# Minibinder variants against an Anaerococcus putative Se/S carrier protein-like domain-containing protein

Target sequence: MKLVAGFDTTNDALLMENFCKNKKINGELIPVPEEFGAGCGLAFRFDDENFEKIKKILNDENISYKILKILDI

Starting binder: STPAEREAVRAILLGYMIKLSDEKDRLVKSGEDPQLIADIQEVINELGEIIVNDPTEARRQRFKAELRANYPGVYDVLFNN

Structure prediction before any mutation:
């Protein structure tokens, strides 16, 4: 099970990738999962299992995303 | 391909995705051409696969050729202004 973010725009996906690199948060861009439907074509998979920690960091830093789900990928 | 070449192609493909996303948003707001909107979304999803899995010049050239053949309206958005 992995935490996955979906986005309205490609730029938001790139901002997430850059943010995580700068903060040393493990994760990578992936092709958008079918579960997310239409969108910008990219999603971000977090490789850290501490989902609540990740959610808190994103909220504290006001990082933009459309959807955040736990997926089996 | 080298890592530097893959990064350069990845940047080009991301540019395509951004341009297509902007055109889709414009069409949605205007209420025009629902088939072109649907075609753009399919191509955006394909670009996501390429960006992540195979951002190479050979794959980009194949994408361009396949786009021209199968989605000429989308090809025009990207390459014919």
């Amino acid at each position: 099970m992995k935490l996955v973010a979906g986005f309205d725009t490609t730029n938001d996906a790139l901002l997430m990738e850059n943010f995580c690199k700068n903060k040393k948060i493990n994760g990578e861009l992936i092709p958008v999962p079918e579960e997310f439907g239409a969108g910008c074509g990219l999603a971000f998979r977090f490789d850290d299992e501490n989902f609540e920690k990740i959610k808190k960091i994103l909220n504290d830093e006001n990082i933009s995303y459309k959807i955040l789900k736990i997926l089996d990928i | 391909s080298t890592p530097a070449e893959r990064e350069a192609v990845r940047a080009i493909l991301l540019g395509y995705m951004i341009k297509l996303s902007d055109e889709k948003d414009r069409l949605v707001k205007s209420g025009e051409d629902p088939q072109l909107i649907a075609d753009i979304q399919e191509v955006i999803n394909e670009l996501g696969e390429i960006i992540v899995n195979d951002p190479t010049e050979a794959r980009r050239q194949r994408f361009k050729a396949e786009l021209r053949a199968n989605y000429p309206g989308v090809y025009d958005v990207l390459f014919n202004n």

Nothing here was measured experimentally; all structures and binding effects were computational predictions.

1. The first mutant had threonine in place of binder Ile18, which lay against target Thr10, and glutamate in place of Val52, which rested on target Ile30 and Pro31. Introducing them lowered predicted binding, so the starting design remained the incumbent. The binder docked differently and neither new residue held a contact, probably because nonpolar packing had been traded for polar groups.

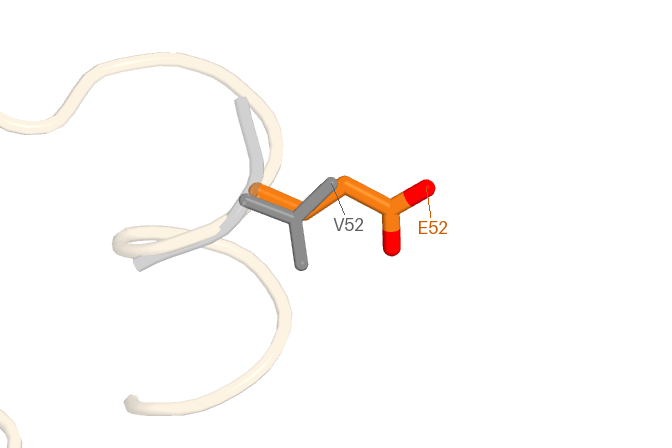
Glutamate (orange) in place of Val52 (gray), with the old binder overlaid on the new pose and no target residue (blue in other close-ups) near enough to draw. These views use one predicted model apiece and draw its polar contacts as dashes; the text counts only contacts that most of the models share.

2. Tryptophan went in place of Gln41, which touched target Ala38 and hydrogen-bonded to the Gly39 backbone, and isoleucine in place of Val52, next to target Ile30 and Pro31. The pair was expected to weaken the complex greatly. No reliable binding geometry emerged, so crowding by the larger side chains was only a guess.

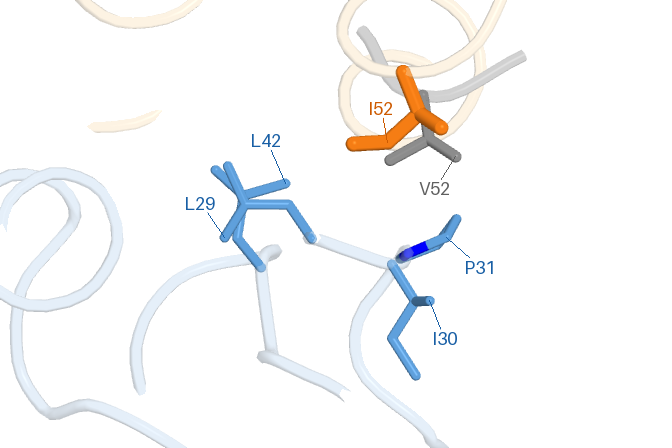
Isoleucine in place of Val52, with target Leu29, Ile30, Pro31 and Leu42.

3. This mutant carried tyrosine in place of Asn53, which grazed target Pro31. Once it was in the sequence, computed affinity was higher, and the mutant became the incumbent. Tyr53 packed against Pro31, likely because an aromatic face suits a proline ring better than a small amide does.

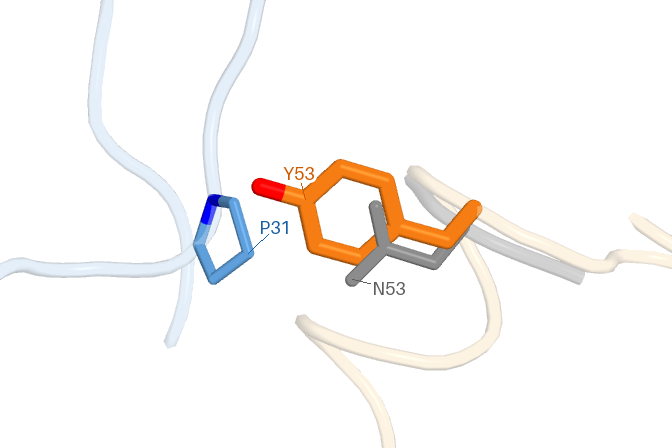
Tyrosine in place of Asn53, with target Pro31.

4. Histidine went in place of Arg10, which formed a salt bridge with target Glu17, and valine in place of Glu49, which leaned on target Pro31. All told, this mutant was predicted to bind more weakly than the incumbent. Val49 still met Pro31, while His10 made no lasting contact. Either substitution could have been responsible.

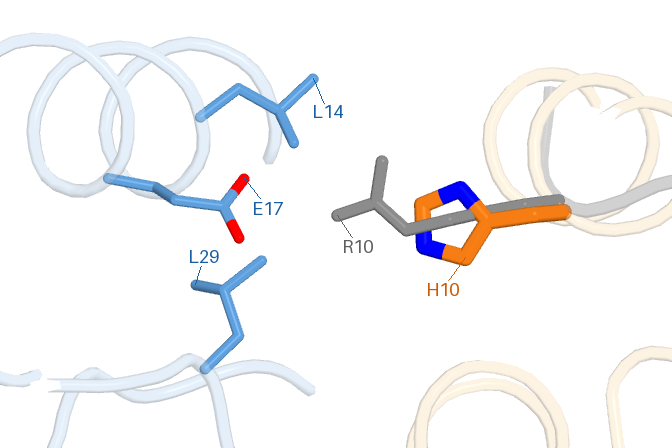
Histidine in place of Arg10, with target Leu14, Glu17 and Leu29.

5. Next came aspartate in place of Ser21 and proline in place of Glu42; neither original residue had a stable target contact. Introducing them raised predicted binding, and both were kept. Asp21 hydrogen-bonded to the backbone and side chain of target Thr10, while Pro42 engaged nothing. A carboxylate readily accepts such bonds, making aspartate the plausible contributor, though it was not tested alone.

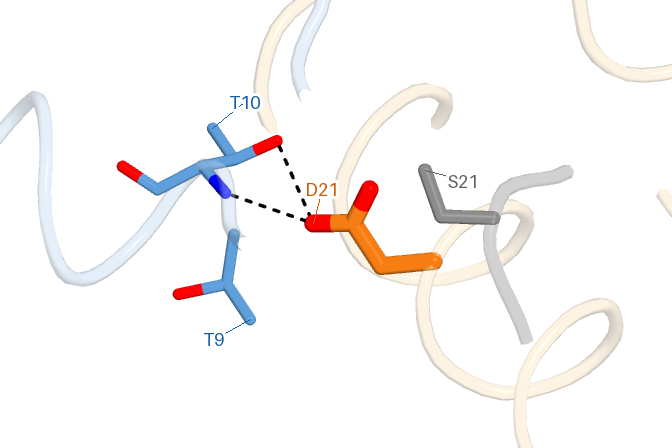
Aspartate in place of Ser21, with target Thr9 and Thr10.

6. This mutant combined phenylalanine in place of Lys24, methionine in place of Asn45 and leucine in place of Ile51. The old residues only brushed the target, at Gly39, at Val32 and Gly41, and at Leu42, respectively. The set was expected to leave the complex about as stable, and the incumbent stayed. Met45 settled on target Val32, Leu51 on target Leu42 and Asp21 on target Thr9, but Phe24 found no partner and Gln41 stopped packing against target Ala38. Gains and losses may have cancelled.

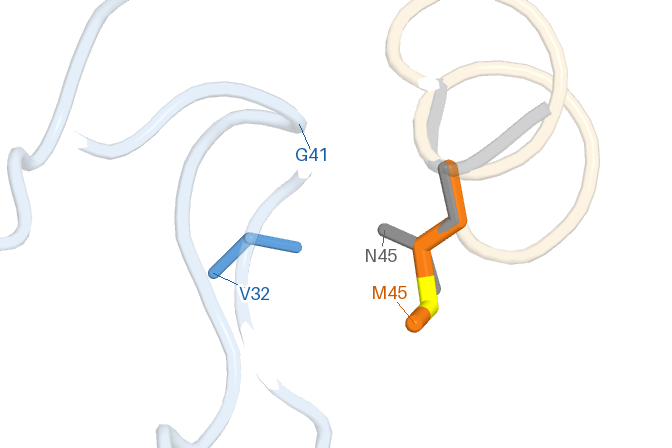
Methionine in place of Asn45, with target Val32 and Gly41.

7. Glutamine went in place of Ile51, which sat just within reach of target Leu42. With it in the sequence, modelled affinity was lower. Gln51 touched Leu42 just as lightly, and Asp21 gained packing on target Thr9, so the contacts did not explain the drop. A polar amide may have been costly in these nonpolar surroundings.

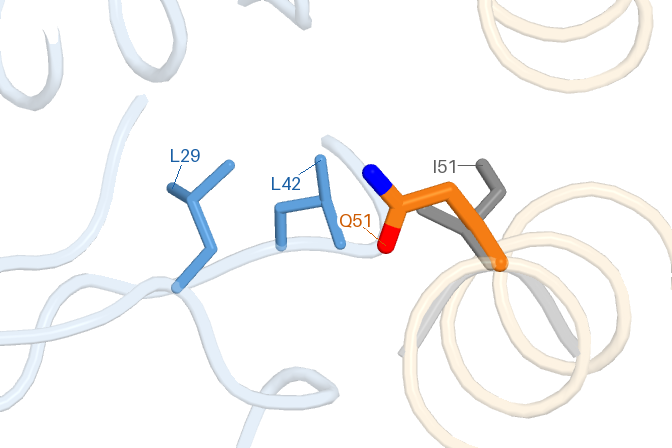
Glutamine in place of Ile51, with target Leu29 and Leu42.

8. The substitutions were tyrosine in place of Lys24, glutamate in place of Asp39 and valine in place of Ile51. Lys24 and Ile51 had skimmed target Gly39 and Leu42, respectively, and Asp39 had no persistent contact. Overall, the mutant was predicted to bind more strongly, and all three were carried forward. Tyr24 grazed target Ala38, Val51 grazed Leu42, Glu39 stayed free, and Asp21 packed on target Thr9. That last contact had also appeared in the two preceding mutants without a benefit, so the cause remained unclear.

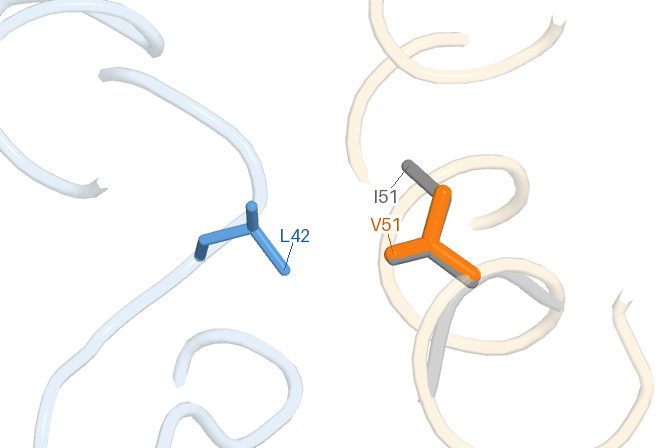
Valine in place of Ile51, with target Leu42.

9. Phenylalanine went in place of Tyr53, which lay on target Pro31. Introducing it left predicted binding essentially intact, and the incumbent kept tyrosine. Phe53 covered the same proline, suggesting that the ring mattered and the hydroxyl was dispensable.

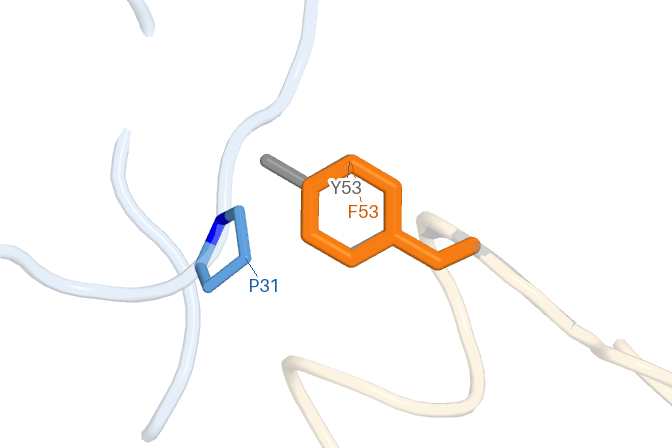
Phenylalanine in place of Tyr53, with target Pro31.

10. This mutant had glutamine in place of Ala11 and isoleucine in place of Val28, two first-helix residues without a regular target contact. They were expected to leave the strength of the complex about unchanged, and were not kept. Neither new side chain engaged the target, which probably explained the tolerance.

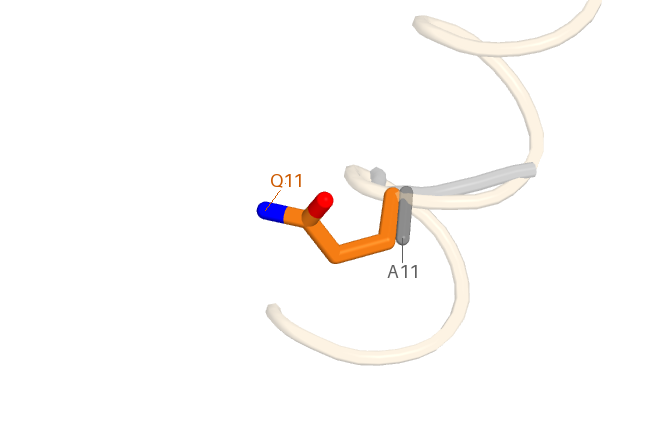
Glutamine in place of Ala11, with no target residue near enough to draw.

11. Lysine went in place of the binder's Leu14, which packed against the target's own Leu14. Once it was present, computed affinity was lower. Lys14 still touched that leucine and formed a salt bridge with target Glu17, while binder Arg10 lost its bridge to the same residue. The mutant apparently just exchanged one ion pair for another while giving up a good hydrophobic match.

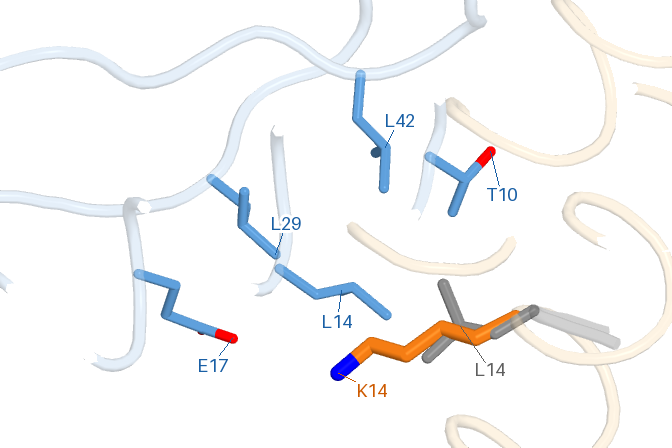
Lysine in place of binder Leu14, with target Thr10, Leu14, Glu17, Leu29 and Leu42.

12. Serine went in place of Asp21, which packed on target Thr9 and hydrogen-bonded to Thr10, and valine in place of Tyr24, which brushed target Ala38. All told, the mutant was predicted to bind far more weakly. Neither replacement held a contact, and binder Met17 came away from target Thr10. This fitted an anchoring role for Asp21, although the change at position 24 may have shared the blame.

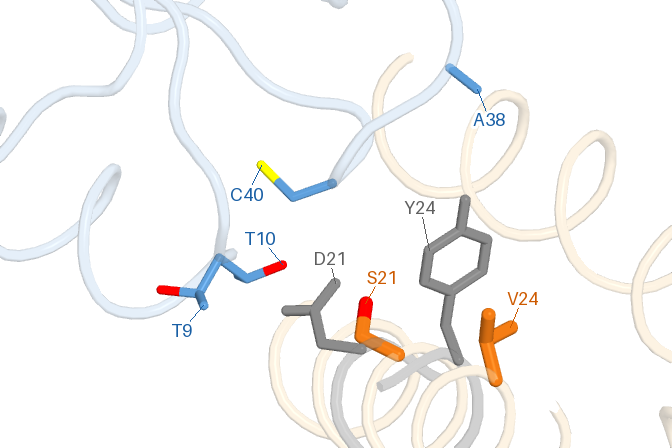
Serine in place of Asp21 and valine in place of Tyr24, with target Thr9, Thr10, Ala38 and Cys40.

13. This mutant carried lysine in place of Arg10, the salt-bridge partner of target Glu17. Introducing it left predicted binding much as it was, and arginine stayed. Lys10 made no consistent contact, so the bridge seemed to be worth little, as is common for ion pairs exposed to water. Its loss alone was therefore unlikely to explain the fourth mutant.

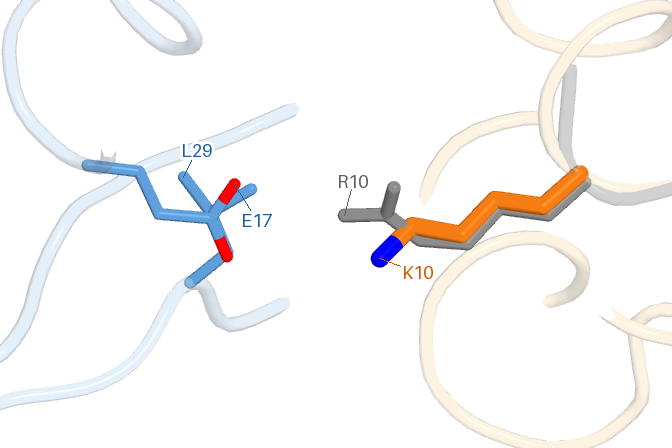
Lysine in place of Arg10, with target Glu17 and Leu29.

14. Histidine went in place of Ile18, which by now touched target Thr10 and Asn11, and methionine in place of Val52, on target Ile30 and Pro31. The pair was expected to weaken the complex. Both positions kept their partners, Met52 also reached target Leu29 and Leu42, and binder Asn45 met target Val32, while the Arg10 bridge disappeared. Despite the broader contact, a polar ring or a long, flexible chain may have fitted less well than the branched residue it replaced.

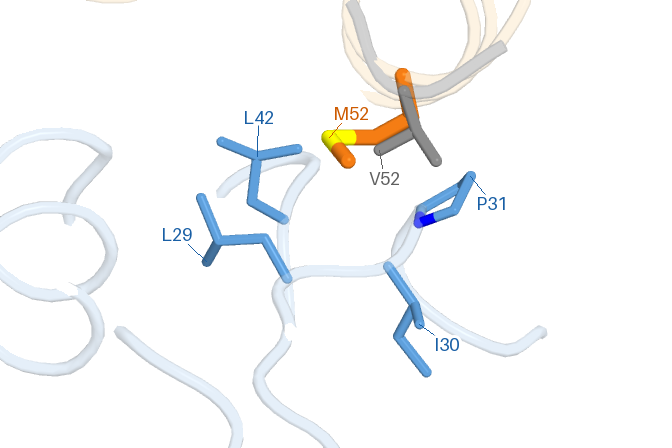
Methionine in place of Val52, with target Leu29, Ile30, Pro31 and Leu42.

15. Threonine went in place of Gln41, which contacted target Ala38 and the Gly39 backbone. With it in the sequence, modelled affinity was about the same, and the incumbent stood. The shorter Thr41 lost both the packing and the hydrogen bond, implying that they added little net stability.

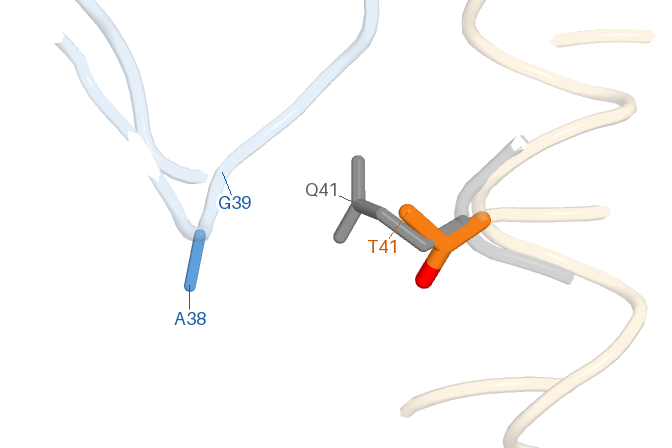
Threonine in place of Gln41, with target Ala38 and Gly39.

16. This mutant combined aspartate in place of Met17, glycine in place of Val52 and leucine in place of Tyr53. On the target, Met17 had packed against Thr10, Gly41 and Leu42, Val52 against Ile30 and Pro31, and Tyr53 against Pro31. Altogether, it was predicted to bind far more weakly. The binder shifted, and all three positions lost their contacts. Removing so much nonpolar surface while adding a charge was the likely cause, with no single substitution isolated.

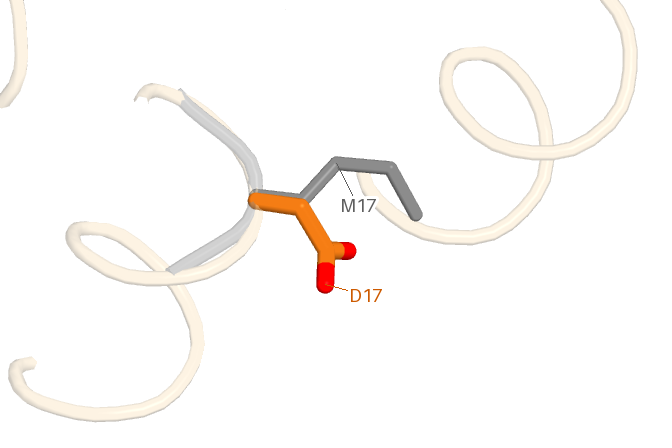
Aspartate in place of Met17, with the old binder overlaid on the new pose and no target residue near enough to draw.

The best design overall was the eighth mutant, with a confidently modelled interface and far better predicted binding than the start. It carried aspartate in place of Ser21, tyrosine in place of Lys24, glutamate in place of Asp39, proline in place of Glu42, valine in place of Ile51 and tyrosine in place of Asn53.

Its sequence: STPAEREAVRAILLGYMIKLDDEYDRLVKSGEDPQLIAEIQPVINELGEIVVYDPTEARRQRFKAELRANYPGVYDVLFNN

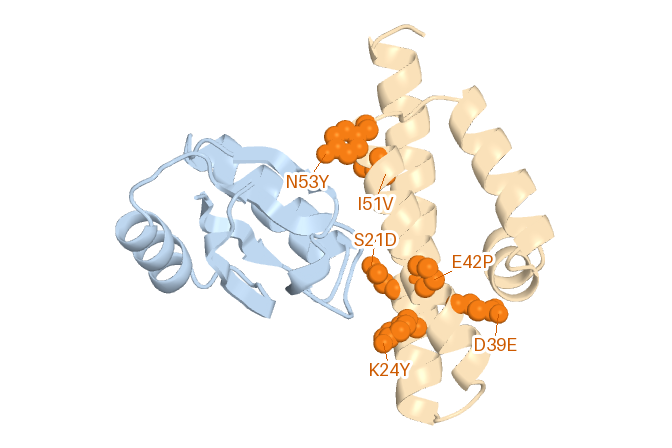
The whole final complex, with the target pale blue, the binder pale orange and side chains that differ from the start as orange spheres.

On the binder's first helix, the predictions favored hydrophobic side chains: Leu14 against target Leu14, Met17 against target Thr10, Gly41 and Leu42, and Ile18 against target Thr10 and Asn11. Beside them, they favored aspartate at 21 to hydrogen-bond with target Thr10. On the second helix, they favored an aliphatic residue at 51, a compact valine at 52 for target Ile30 and Pro31, and an aromatic ring at 53 for that same proline. The evidence for positions 17, 18, 21 and 52 came only from combined substitutions.

Binder Ile44 on target Cys40 and Glu49 on target Pro31 also lined the interface, but the former was never varied and the latter never alone. The Arg10 salt bridge and Gln41 hydrogen bond each looked expendable. The predictions disfavored lysine at 14, glutamine at 51, and combinations that made the hydrophobic positions polar or replaced Val52, even when new contacts formed.